The target is the DNA mismatch repair protein MutT from Micrococcales.

Target sequence: MVAHPALIPASYVYLRRRGDGGRVEVLLQQRANTGYRDGHWVAGAAGHVDLGEAARHAAVREAREELGVRIAPEDLALLTVMQRTDGTDAPIEQRVDWFWCADRWEGEPRIVEPHKCAGLDWFALDALPAPIPDYERHVIAALGGAPLDLDSTWRHRAEP

Starting minibinder: HRLTPAERRHRDYLERRLQRLMRILRRSLEEARRDGADPETIQILEQNLRSAREAFYEDVEAAR

All structures and outcomes here are computed rather than measured, with each effect judged by comparing predicted interfaces.

## L21I

L21, on the binder's first helix, rests against the target's V81, V96 and W98. Under L21I, predicted binding is impaired relative to the starting design, our baseline. Isoleucine keeps only V81, and new contacts nearby, including a salt bridge from binder R20 to target D151, do not compensate. A side chain that branches closer to the backbone probably reaches this hydrophobic patch less well.

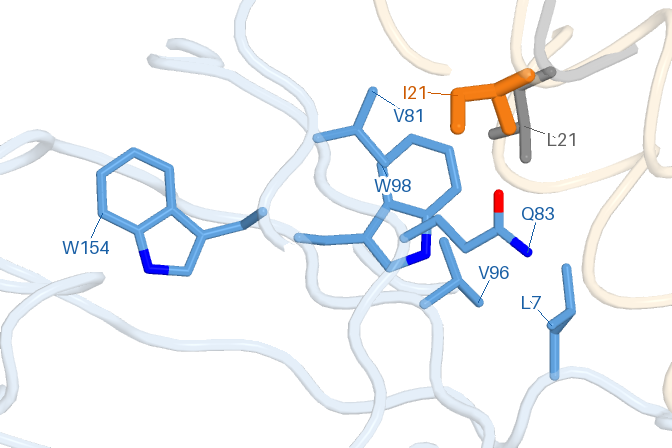
L21I near target V81, V96 and W98, with the old side chain gray, the new one orange and target residues blue. In every panel, a dashed line is a polar contact in that particular model; some don't hold up in repeat predictions, and the text doesn't count them.

## T41A

T41, on the binder's second helix, only grazes target A6. In the T41A mutant, predicted recognition of the target is about equal to the baseline's. Alanine grazes A6 too, suggesting that threonine's hydroxyl and methyl add little in this design. T41 stays.

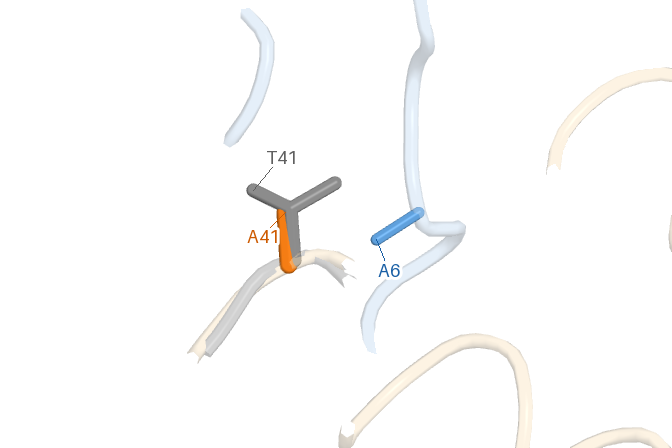
T41A beside target A6.

## S28Y

S28, on the first helix, makes only faint contact with target P5. The binder bearing S28Y outperforms the baseline in the prediction. Tyrosine lies against the target's P5 and L7, while binder A37 and T41 pick up target H4. The large ring likely spans a gap to this loop that serine leaves open. S28Y joins the baseline.

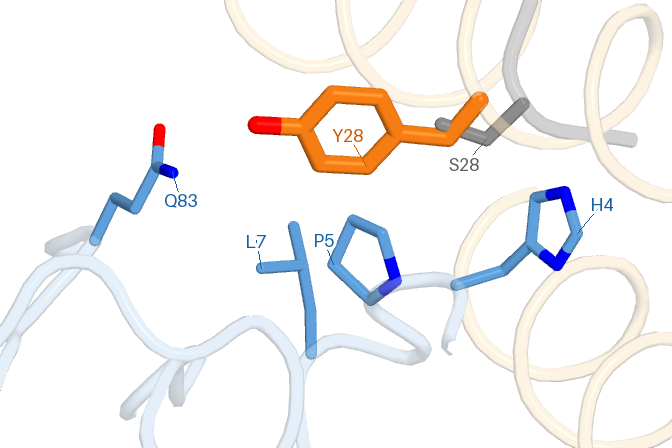
S28Y with target H4, P5, L7 and Q83.

## L18F

Binder L18 leans on target W98 from the first helix. With L18F, predicted binding suffers badly. Phenylalanine finds no stable partner on the target, and the binder's H10 and Y13 lose their hydrogen bonds to target L79 and T80. The site seems to need leucine's size and shape, with a rigid ring disturbing how the helix sits.

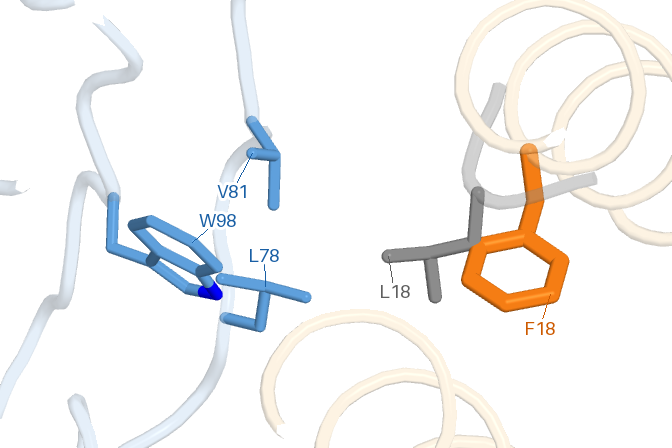
L18F with target L78, V81 and W98.

## Y13P

Y13, also on the first helix, hydrogen bonds to target T80 and nestles against T80, L148 and L150. In terms of predicted binding, Y13P is a large step backward. Proline retains only L150, and binder H10 loses its bond to the target's L79 backbone. Both the missing tyrosine side chain and proline's tendency to break helices could be responsible.

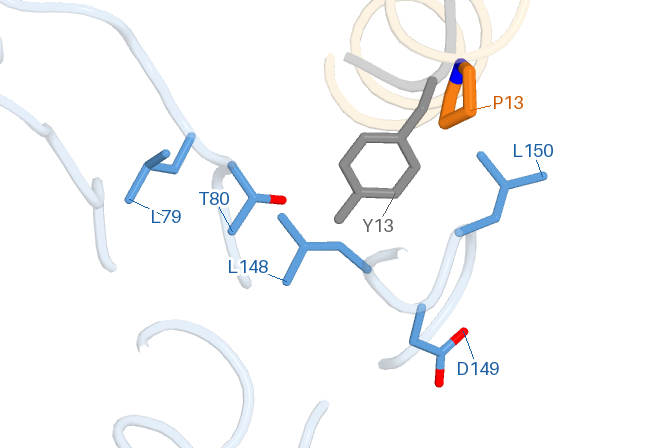
Y13P near target T80, L148 and L150.

## I24V

Binder I24 just brushes target Q83. Modelled binding after I24V is on par with the baseline. The smaller valine lightly touches the target's L7 and Q83, so there is apparently little packing to lose here. The mutation is not carried forward.

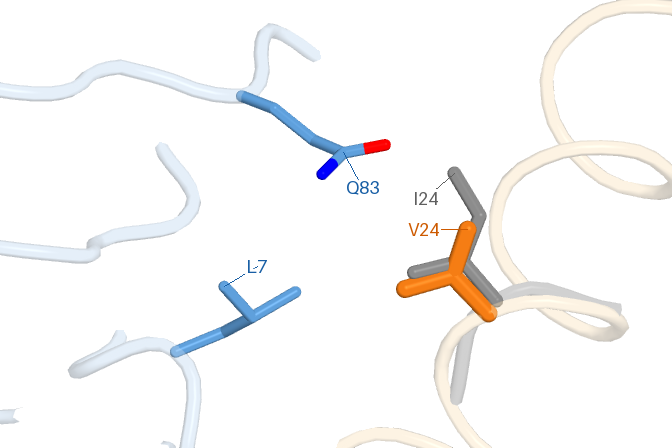
I24V with target L7 and Q83.

## I24L

I24L moves the branch point of that same side chain at the fringe of target Q83. Predicted binding is preserved. Leucine also only skims target L7 and Q83, and added packing elsewhere, binder I44 on target P9 and binder Q47 on target V49, brings no clear gain. The position seems tolerant of similar aliphatic residues, and I24 remains.

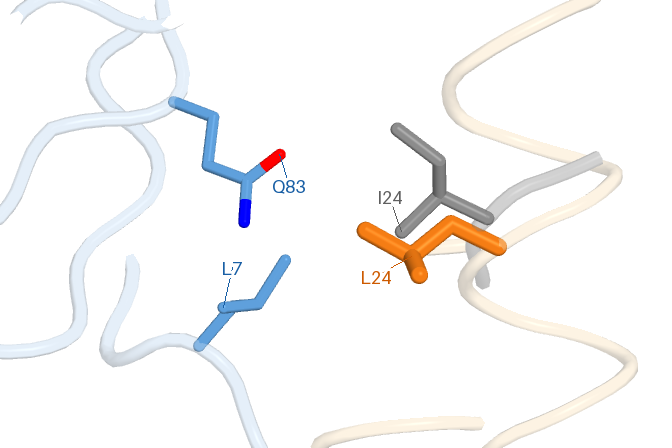
I24L with target L7 and Q83.

## E40D

E40, on the second helix, has a glancing contact with target L51. In the E40D mutant, computed recognition roughly matches the baseline. The shorter aspartate has no lasting target contact, while binder I44 and Q47 again gain packing on target P9 and V49. An acid at the edge of a leucine probably contributes little at either length. The baseline keeps E40.

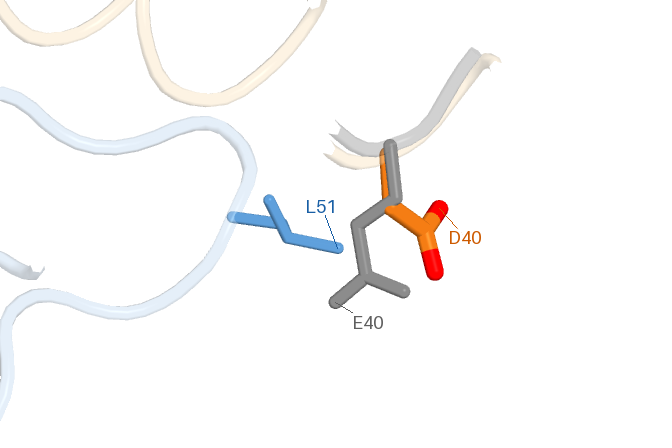
E40D beside target L51.

## N48Y

N48, on the second helix, hydrogen bonds to the backbone of target A6 and L7. The binder bearing N48Y is predicted to fall far short of the baseline. It can no longer be placed reliably on the target, so its contacts are unknown. Asparagine's compact amide suits an exposed loop backbone, and tyrosine likely forfeits those bonds while crowding the loop.

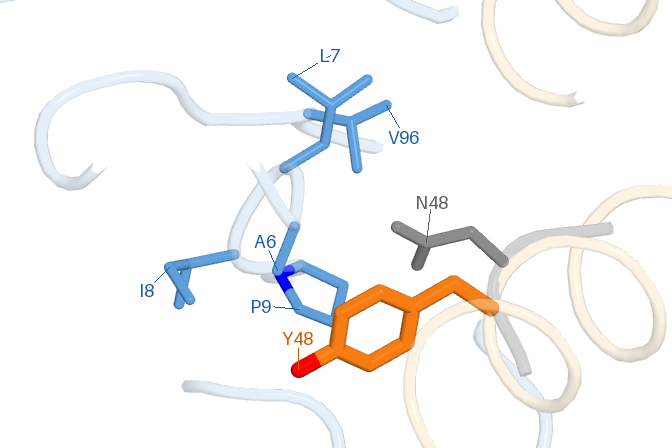
N48Y laid onto the earlier design's pose, near target A6, L7, P9 and V96.

## L21V

L21V shortens the binder leucine that meets target V81, V96 and W98. Predicted binding suffers. Like isoleucine, valine holds only V81, and fresh packing elsewhere, such as binder I24 on target Q83, does not rescue it. Both beta-branched replacements suggest that leucine's reach, and perhaps its greater ease in a helix, matters here.

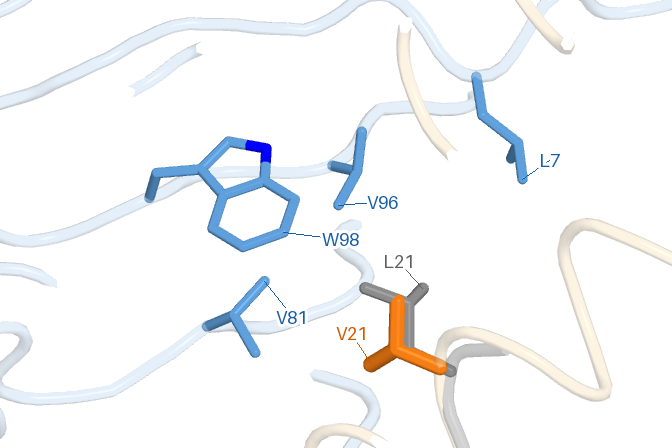
L21V with target L7, V81, V96 and W98.

## L18S

L18S puts a small polar residue where the binder's leucine meets target W98. For predicted binding, this is a major setback, and the mutant's position on the target becomes uncertain. Serine presumably leaves the tryptophan without a hydrophobic partner. Taken with L18F, this points to a site that wants a medium-sized nonpolar side chain.

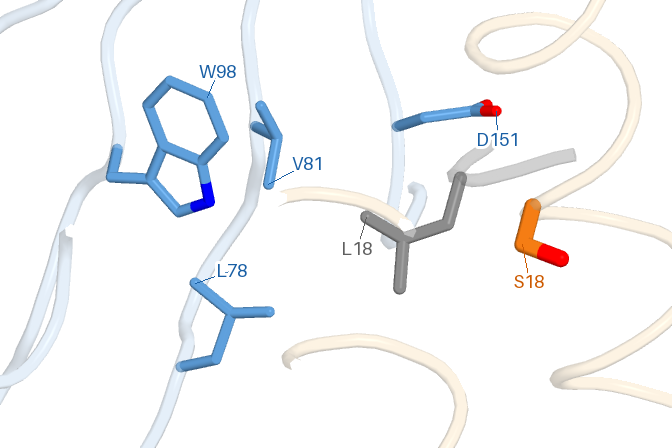
L18S with target L78, V81, W98 and D151.

## S51L

Binder S51, on the second helix, hydrogen bonds to the target's A55 backbone and touches its A55 and W98. Predicted binding after S51L is better than the baseline's. Leucine gives up the hydrogen bond but settles among target P9, V49, A54 and W98, probably filling a hydrophobic pocket too large for serine.

Contacts shift on the first helix too. Binder H10, Y13 and R17 gain bonds to the backbone of target L78, D149 and D151, respectively, while binder L21 lets go of target V96 and W98. S51L joins S28Y in the baseline.

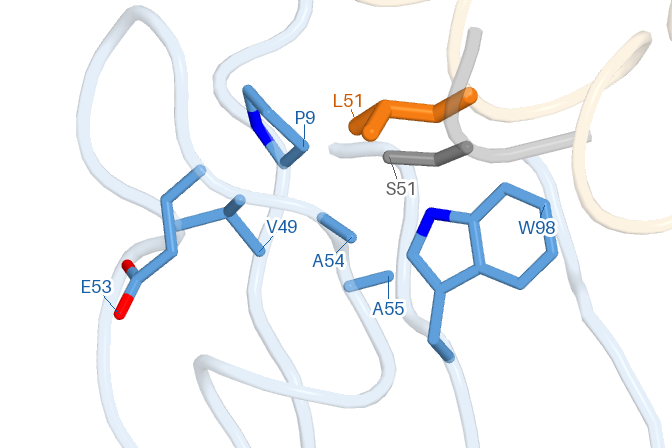
S51L among target P9, V49, A54, A55 and W98.

## Q43M

Q43, on the second helix, lies against the target's own L51. Under Q43M, modelled binding is essentially unchanged. Methionine covers the same leucine, which suggests that a side chain of this length serves whether its tip is polar or not. Q43 is retained.

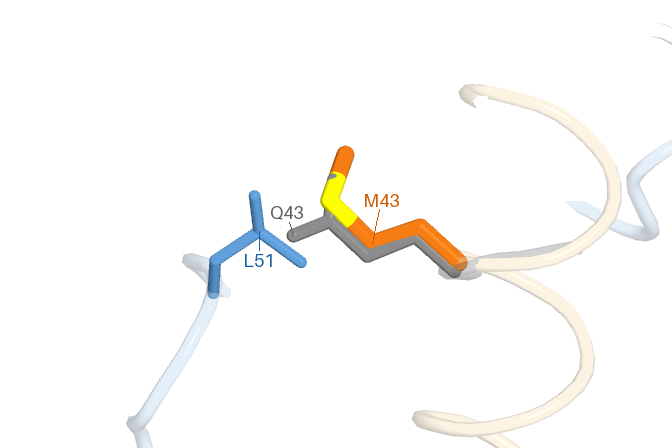
Q43M beside target L51.

## A32R

In the baseline, the first helix's A32 sits against target H4. In the A32R mutant, predicted recognition is far poorer. Arginine still touches H4, and new contacts appear, including binder A55 on target W100, but binder H10 loses its hold on target L78 and L79. Since H10 lies far along the helix, the added bulk may be tilting the whole binder.

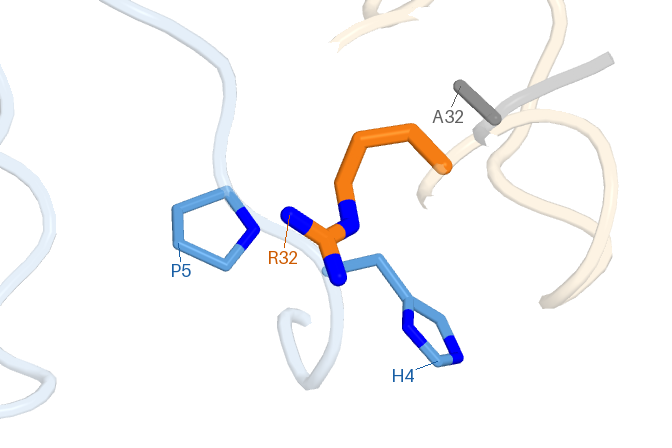
A32R with target H4 and P5.

## H10E

Binder H10 hydrogen bonds to the backbone of target L78 and L79 and rests on L79. The binder bearing H10E is expected to underperform the baseline by a wide margin. Glutamate makes no consistent target contact, and binder R17 and L18 slip off target V81. Histidine can donate hydrogen bonds to backbone carbonyls whereas charged glutamate cannot, which may explain the loss.

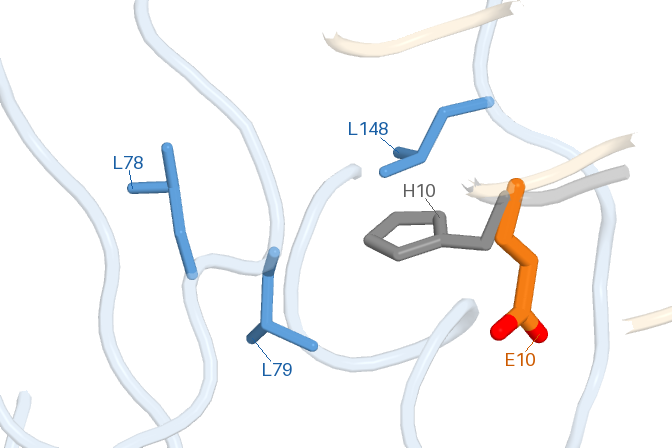
H10E with target L78, L79 and L148.

## L51P

The binder's new L51 is tucked among target P9, V49, A54 and W98. With L51P, computed binding suffers severely, and no dependable arrangement of the complex emerges. Proline lacks leucine's reach and the backbone NH that both leucine and serine supply, so it probably distorts the second helix as well as underfilling the pocket.

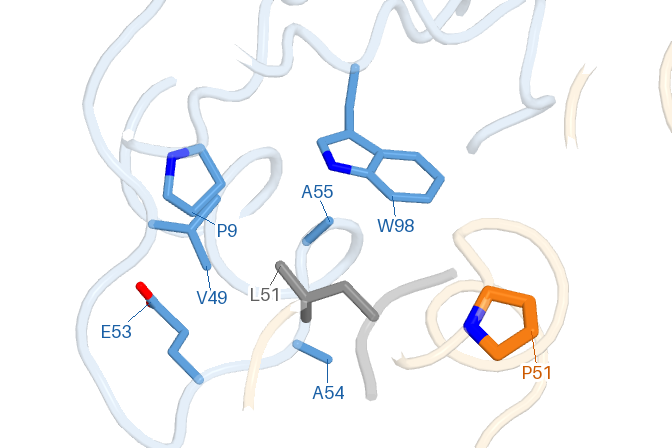
L51P laid onto the earlier design's pose, near target P9, V49, A54 and W98.

## Q47R

Q47, on the second helix, hydrogen bonds to the backbone of target V49 and D50 and leans on target L51. In terms of predicted binding, Q47R is a big step down from the baseline. Arginine keeps D50 and L51 but drops V49, and binder R17 loses its contacts with target D149, D151 and S152. Glutamine's shorter amide, both donor and acceptor, may fit this loop better, though the local change alone does not readily explain so large a drop.

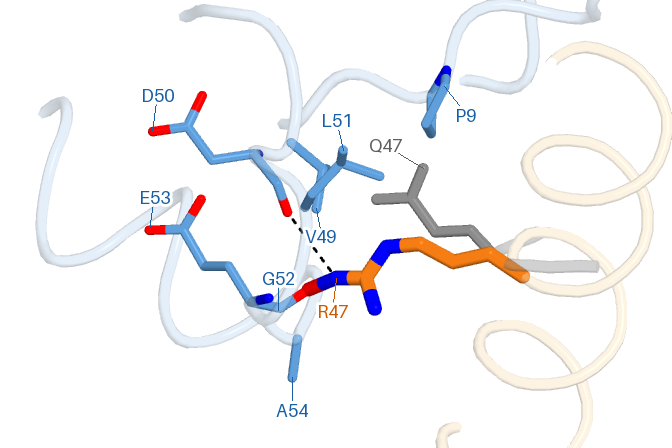
Q47R near target V49, D50 and L51.

## What this target wants

The best design carries S28Y+S51L and is predicted to bind far better than the starting one, with a confidently modelled interface.

Final minibinder: HRLTPAERRHRDYLERRLQRLMRILRRYLEEARRDGADPETIQILEQNLRLAREAFYEDVEAAR

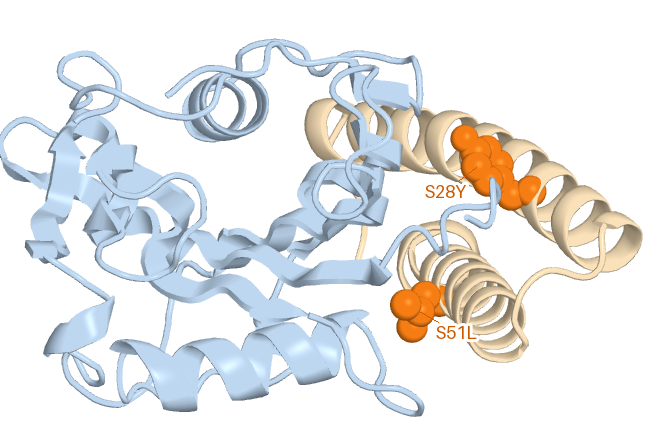
The final complex, with the target pale blue, the binder pale orange and the S28Y+S51L side chains as orange spheres.

The predictions favor a hydrophobic center built from leucines: binder L18 and L21 facing the target's V81 and W98 patch, and binder L51 among target P9, V49, A54 and W98. They also favor a large side chain, tyrosine, at binder position 28 to cover target P5 and L7.

Around that center, they favor side chains that hydrogen bond, mostly to the target's backbone. On the first helix, H10 holds target L78 and L79, Y13 engages target T80 and D149, and R17, never mutated here, reaches target V81 and D151. On the second, the amides of Q47 and N48 grip the target loops around V49 and A6.

Binder positions 24, 40, 41 and 43 accept the modest changes tried, without predicted gain. The predictions argue against proline at 13 or 51, beta-branching at 21, a ring or a small polar residue at 18, an acid at 10, and bulkier replacements at 32, 47 and 48.